Side-chain substitutions in a minibinder against a flavodoxin-like protein

The target is a flavodoxin-like domain-containing protein from Bacillota.

Target sequence: MKTLVTYFSWSGNTTKIAQDIAKRTNGDLYRIERITPYSKDYNTCAYVEAKDEYDNHKRPAIKTPLPNINEYDAVIVAFPIWWYTSPMTVSTFFESFQDWKGKKVYIFANSYSDIPSQFTNSLNDAKRSANNANIIPGLYNKDIKNLQSWLKKNEF

Starting binder sequence: MKFESPEAEKKFVREAMKTFDEAFKLKKLYEANGGKAVESVGLNKESFKKVESILAEIMKIFFED

In silico complex, binder last:
Amino acid sequence: MKTLVTYFSWSGNTTKIAQDIAKRTNGDLYRIERITPYSKDYNTCAYVEAKDEYDNHKRPAIKTPLPNINEYDAVIVAFPIWWYTSPMTVSTFFESFQDWKGKKVYIFANSYSDIPSQFTNSLNDAKRSANNANIIPGLYNKDIKNLQSWLKKNEF
Amino acid sequence: MKFESPEAEKKFVREAMKTFDEAFKLKKLYEANGGKAVESVGLNKESFKKVESILAEIMKIFFED
């Protein structure tokens, strides 16, 4: 199975998760990055930049070139929970492709607070943004420790 | 964090987000007026730090760093 592992990460925590997934799946790794980097100051990033993007349903521009999703059998998308759902840059990534053509897209997320609705919200946002994608729940928070068995069950 | 029901979670999230938004408006008023609006109601730098603490706690709930 040819796998694309894409991710958004601010502090590097999601980077480590995405790198482990890419190693275990022998997948290609791609980082979603806002063109203008988020501030390294926590309050500025979370409160000024991310909250504004969330409140106003923004689609921050992301760096190009984007991967060719048509080359892959499956796409894994990993991110931190930002303001009760996925970061708006992830929505930009999904909306950058006009038609996902039924592609299997597996969602992985982590959050400081273990509130399952945040993961559900990120799945629903992915369904709205990734036109015709087959959005499939991956692992959330503590469940990520079960990555190896989950990958085996899902034939990676 | 465990909630007794999905309805209890929704109520908590709604109220936490509302509290965050109102505390943020107060913070912006303080900063925009060099603290004068806060001082006119008897708040000081120590009281303002309590407002910032509330914002930080709510931010931790909803924002993964």

All structures and outcomes here are computed rather than measured, with each effect on binding judged from the interface of a predicted complex.

The first trial changes glutamate 9 to arginine in the binder's first helix, and predicted binding is weaker. Glu9 forms hydrogen bonds with the target's Tyr84 and Ser117. Arginine replaces a negative hydrogen-bond acceptor with a longer, positive donor, which may suit these partners poorly, although the variant is modelled too uncertainly for its contacts to be read. The starting sequence remains the working design.

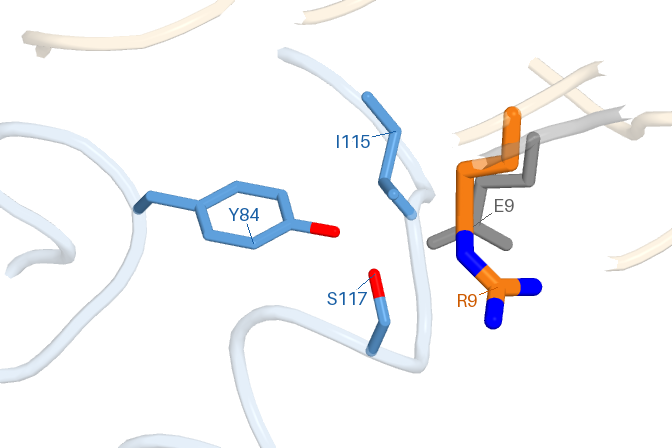
Glutamate 9 to arginine, with the old side chain in gray, the new one in orange, and the target's Tyr84, Ile115 and Ser117 in blue. In every panel, a dashed line is a polar contact in that particular model; the text counts only contacts that most of the models share.

In trial 2, aspartate 65 to proline at the binder's C-terminus makes predicted binding much stronger. Asp65 lies against the target's Trp10 and Tyr42 and hydrogen-bonds through its backbone to Ser11. Proline keeps the Trp10 contact and part of the bonding to Ser11. Elsewhere, binder Met1 and Phe3 engage target Ser113 and Ile115, while binder Phe62 and Phe63 lose some contact. Proline restricts the backbone and removes a negative charge, and either effect could help the tail settle. The substitution enters the working design.

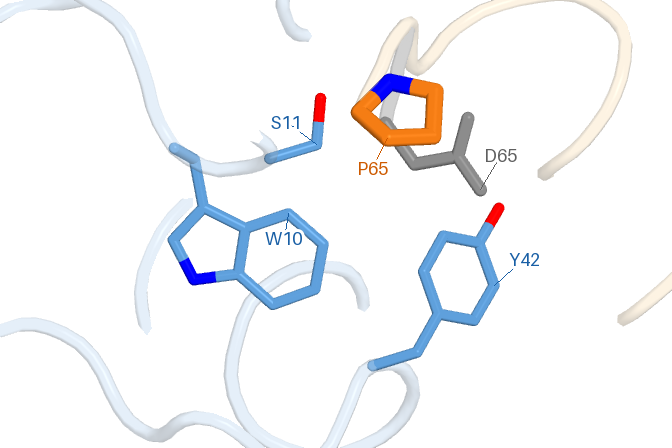
Aspartate 65 to proline, beside the target's Trp10, Ser11 and Tyr42.

Trial 3, aspartate 21 to tyrosine in the first helix, is predicted to be tolerated, without benefit. Asp21 forms a salt bridge with the target's Lys51 but also sits near its negatively charged Asp55, whereas tyrosine only grazes Lys51. Losing an attraction and a repulsion together may leave the balance unchanged, though nearby packing also shifts. The working design keeps Asp21.

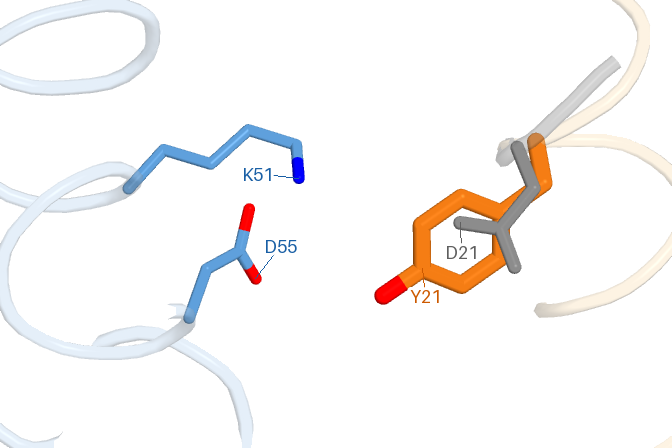
Aspartate 21 to tyrosine near the target's Lys51 and Asp55, with the old binder superimposed on the new pose.

Trial 4 changes isoleucine 61 to leucine near the end of the second helix, and the variant ranks about level with the working design. Both residues hydrogen-bond to the target's Ser113 through the binder's backbone. Leucine also rests against that serine, but the added contact brings no evident advantage, and Ile61 stays.

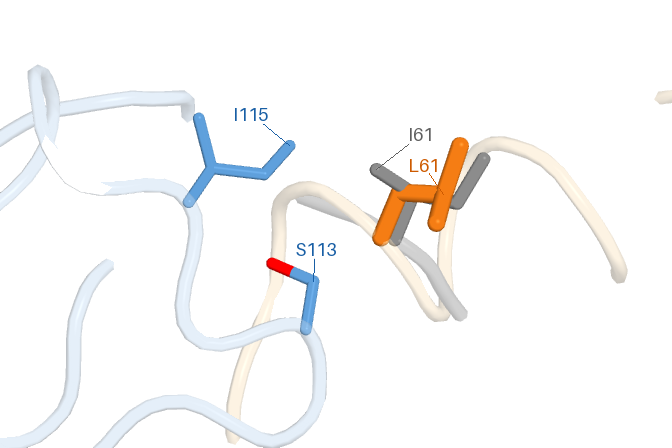
Isoleucine 61 to leucine, with the target's Ser113 and Ile115.

Glutamate 9 to alanine, in trial 5, is computed to be unfavorable. In the working design, Glu9 touches the target's Ile115 and hydrogen-bonds to both the side chain and backbone of Ser117. Alanine scarcely reaches Ser117, and the backbone bond from binder Met1 to target Ser113 also disappears. A methyl group cannot replace the polar interactions of a carboxylate, which probably explains the decline. Glu9 is retained.

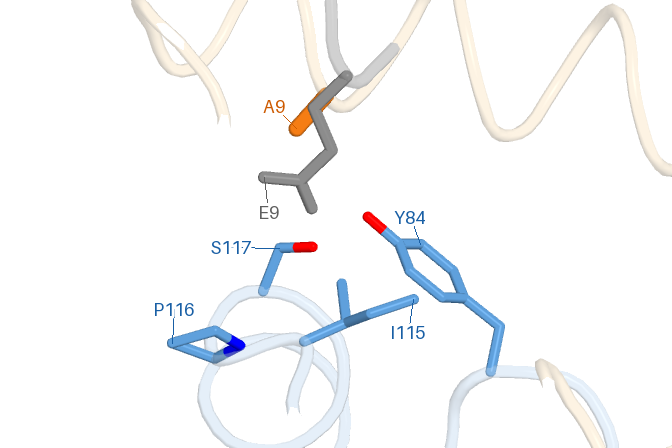
Glutamate 9 to alanine, facing the target's Tyr84, Ile115, Pro116 and Ser117.

Trial 6 shortens glutamate 64 to aspartate in the binder's tail and leaves predicted binding essentially unchanged. Aspartate preserves the contacts with the target's Pro80, Asn110 and Ser111, along with backbone hydrogen bonds to Ile81 and Trp82. It gives up the bond to the backbone of target Tyr112, while binder Pro65 gains one to the backbone of target Ser11. The two acids appear interchangeable here, and the substitution is not carried forward.

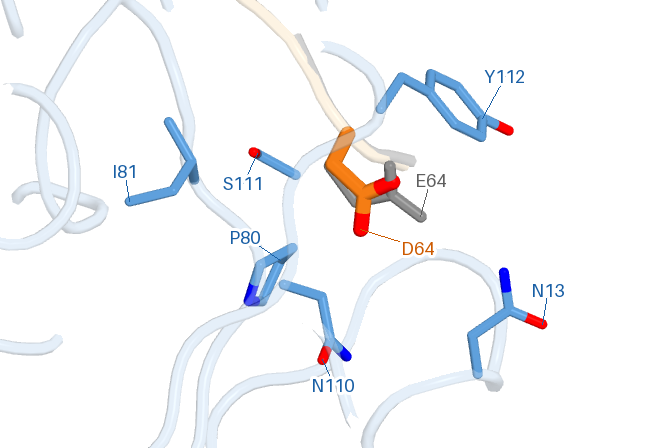
Glutamate 64 to aspartate, among the target's Asn13, Pro80, Ile81, Asn110, Ser111 and Tyr112.

In trial 7, methionine 17 to leucine in the first helix is computed to be neutral. Either side chain lies against the target's Trp83, suggesting that the indole ring accepts a flexible or a branched hydrophobic partner of this size. Met17 stays.

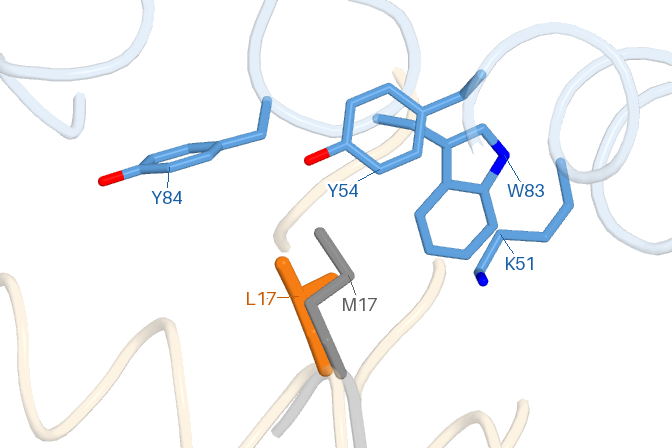
Methionine 17 to leucine, with the target's Lys51, Tyr54, Trp83 and Tyr84.

Trial 8 changes isoleucine 61 to serine, with little effect on predicted binding. The backbone hydrogen bond to the target's Ser113 survives the exchange of a hydrophobic side chain for a small polar one. This position therefore seems to contribute mainly through its backbone. The working design is unchanged.

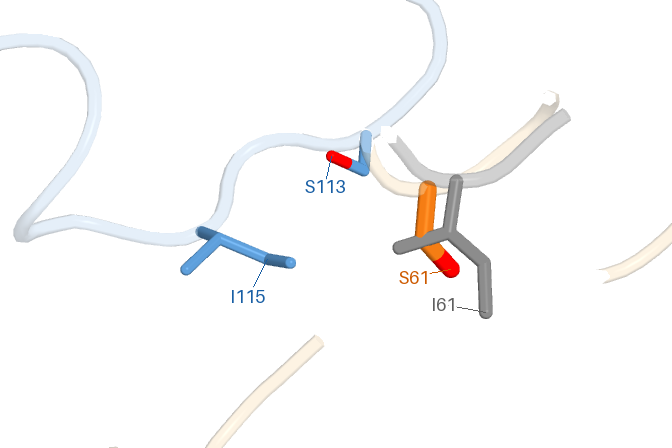
Isoleucine 61 to serine, next to the target's Ser113 and Ile115.

Phenylalanine 3 to isoleucine, in the binder's N-terminal loop, is predicted to diminish binding in trial 9. Phe3 leans on the target's Ile115, but isoleucine finds no lasting contact, and binder Met1 loses its backbone bond to target Ser113. The reach and broad face of the aromatic ring probably help hold this loop against the target, and Phe3 is kept.

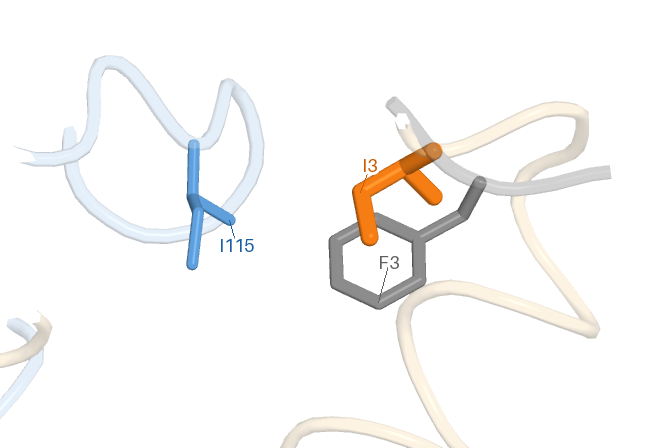
Phenylalanine 3 to isoleucine, beside the target's Ile115.

Trial 10 enlarges alanine 56 to phenylalanine in the second helix, and the variant ranks much the same. Alanine makes only glancing contact with the target's Tyr47, and phenylalanine merely brushes Tyr42 and Tyr47. Extra hydrophobic surface seems to offer little when it does not fit closely against a partner. Ala56 remains.

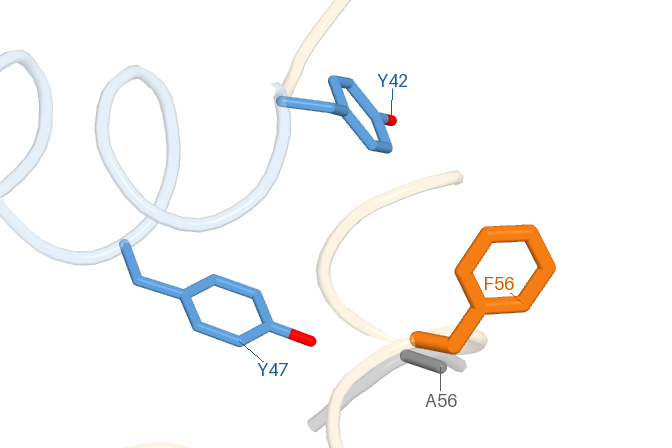
Alanine 56 to phenylalanine, near the target's Tyr42 and Tyr47.

In trial 11, glutamate 64 to serine is predicted to boost binding. Serine gives up contact with the target's Pro80 and Asn110 but still touches Ser111 and keeps the hydrogen bonds to Ile81, Trp82 and Tyr112. Its neighbors engage more fully: binder Phe62 and Pro65 gain backbone bonds to target Tyr84 and Ser11, and binder Phe63 meets target Trp83. Since aspartate makes no difference, the benefit may come from removing the charge, or from a still smaller side chain letting the tail seat better. Ser64 joins Pro65 in the working design.

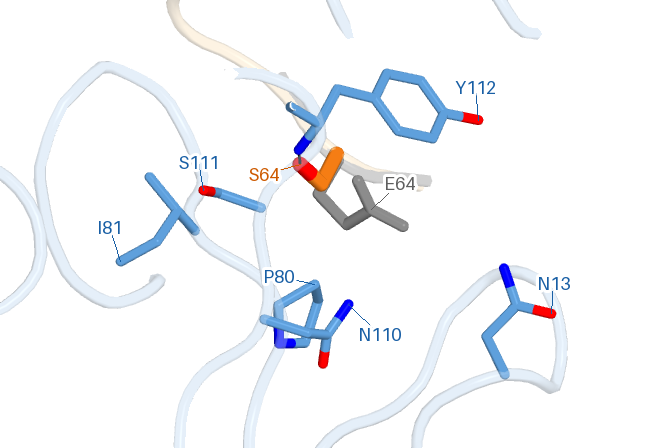
Glutamate 64 to serine, among the target's Asn13, Pro80, Ile81, Asn110, Ser111 and Tyr112.

Trial 12 repeats isoleucine 61 to leucine, now alongside Ser64, and the variant ranks lower. The backbone bond to the target's Ser113 persists, and binder Glu9 even gains contact with target Ile115 and Ser117, so the contacts do not explain the result. As comparison with trial 4 shows, a substitution's predicted effect can differ between closely related sequences. Ile61 stays.

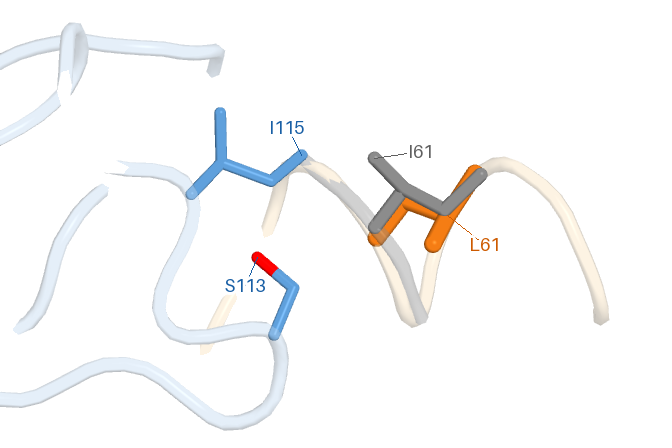
Isoleucine 61 to leucine, shown with the target's Ser113 and Ile115.

Trial 13 changes phenylalanine 20 to leucine in the first helix and is predicted to be damaging. Phe20 spans the target's Tyr47, Lys51 and Trp83, whereas leucine reaches only the aromatic residues. Binder Leu55 also loses contact with target Tyr47, and binder Phe62 loses its backbone bond to target Tyr84. The larger, flat ring probably fills this space better and supports the neighboring contacts. Phe20 is retained.

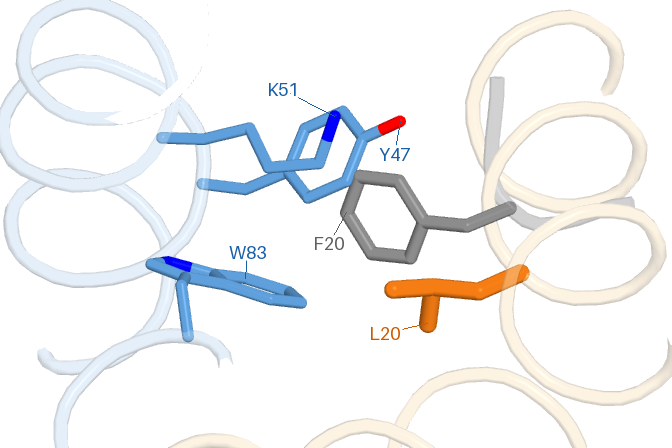
Phenylalanine 20 to leucine, with the target's Tyr47, Lys51 and Trp83.

With proline 65 to tyrosine, in trial 14, predicted binding is much weaker. In the working design, Pro65 nestles against the target's Trp10, Tyr42 and Tyr112 and hydrogen-bonds through its backbone to Ser11. Tyrosine still meets Trp10 and Tyr42 but loses the Tyr112 contact and the bonds to Ser11. Proline's advantage over both tyrosine and aspartate suggests that a compact, constrained shape matters beyond the absence of charge. Pro65 is kept.

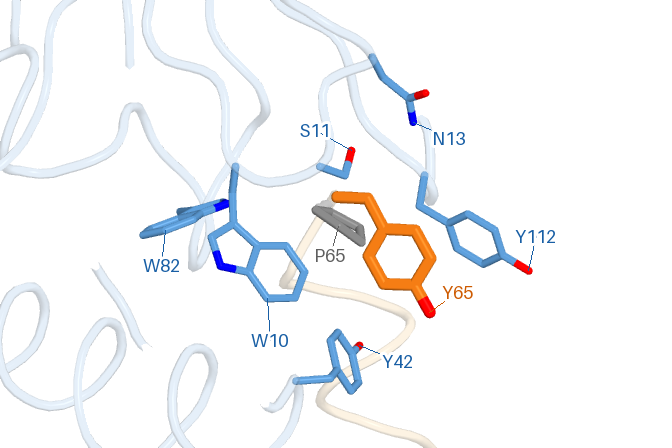
Proline 65 to tyrosine, among the target's Trp10, Ser11, Asn13, Tyr42, Trp82 and Tyr112.

Trial 15, glutamate 9 to methionine, is computed to be strongly unfavorable. Methionine is long enough to touch the target's Ser117, but it forms none of glutamate's hydrogen bonds to that residue or to Tyr84. Similar reach without the polar end appears insufficient, and the working design keeps Glu9.

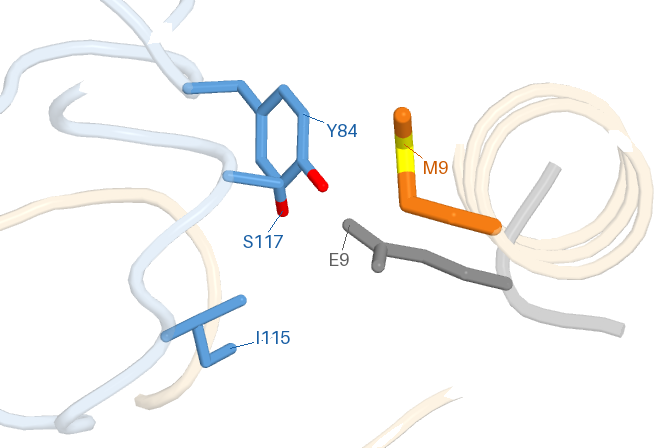
Glutamate 9 to methionine, facing the target's Tyr84, Ile115 and Ser117.

In trial 16, glutamate 9 to glutamine ranks far lower. Glutamine contacts the target's Ile115 and still hydrogen-bonds to Ser117, but target Tyr84 loses its bonds to both this position and binder Phe62. The amide is nearly the size of a carboxylate, yet it lacks the charge and replaces an acceptor with a donor. Taken with arginine, alanine and methionine, this suggests a preference for the carboxylate itself. Glu9 again stays.

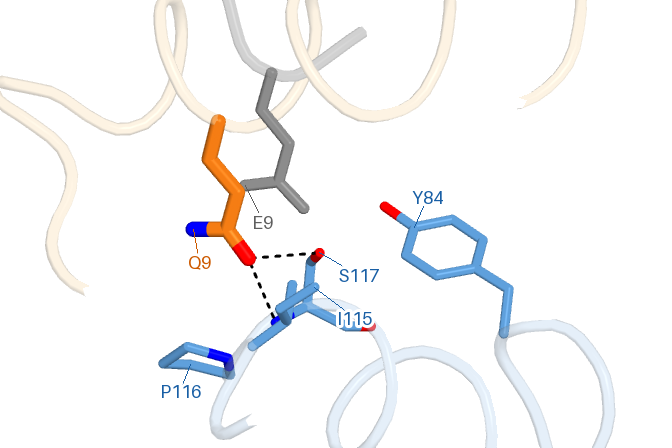
Glutamate 9 to glutamine, facing the target's Tyr84, Ile115, Pro116 and Ser117.

Trial 17 changes methionine 59 to alanine in the second helix and is predicted to be advantageous. Met59 touches the target's Ala46, Tyr47 and Trp83. Alanine keeps the aromatic contacts, and the backbone of binder Ala56 gains a hydrogen bond to target Tyr47. The smaller side chain may make room for that tyrosine to approach the helix. Ala59 is carried forward.

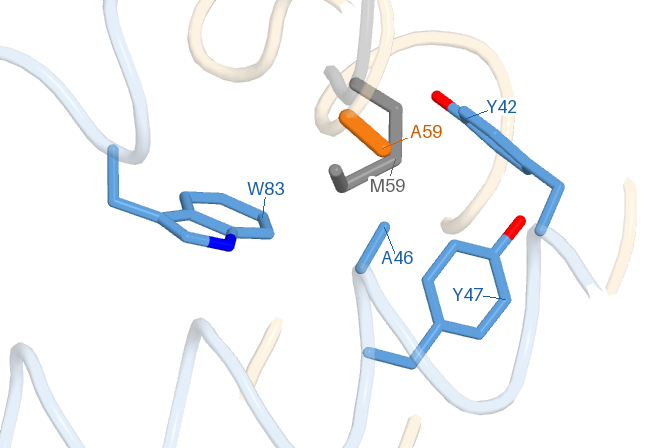
Methionine 59 to alanine, with the target's Tyr42, Ala46, Tyr47 and Trp83.

The best design overall combines aspartate 65 to proline, glutamate 64 to serine and methionine 59 to alanine. Its predicted binding is much stronger than that of the starting sequence, and its interface is modelled with confidence.

Final binder sequence: MKFESPEAEKKFVREAMKTFDEAFKLKKLYEANGGKAVESVGLNKESFKKVESILAEIAKIFFSP

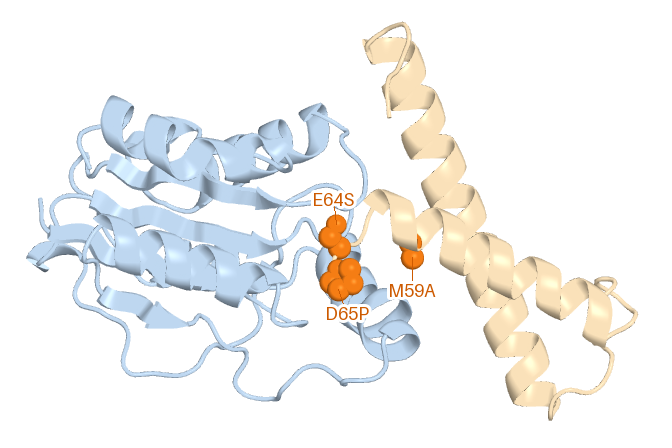
The whole final complex, with the target in pale blue, the binder in pale orange, and the side chains that differ from the start as orange spheres.

The predictions favor a binder that covers the target's aromatic surface around Tyr47, Trp83 and Tyr84 with hydrophobic side chains. On the binder, phenylalanine is preferred to leucine at position 20, and either methionine or leucine serves at 17. Binder Val13, Phe24, Leu55, Phe62 and Phe63 also line this surface, although no trial tests them. Nearby, the predictions favor phenylalanine at binder position 3, against target Ile115, and glutamate at position 9, bonded to target Tyr84 and Ser117.

Toward the binder's C-terminus, they favor compact residues that leave the backbone well placed for hydrogen bonding: alanine at 59, serine at 64 and proline at 65, with isoleucine a safer choice than leucine at 61. Aromatic rings added at 21 or 56 bring no predicted gain. The changes to avoid, by these predictions, are removing the carboxylate at 9, trading the rings at 3 and 20 for branched aliphatic side chains, restoring the long methionine at 59, and placing an acid at 64 or 65 or a bulky ring at 65.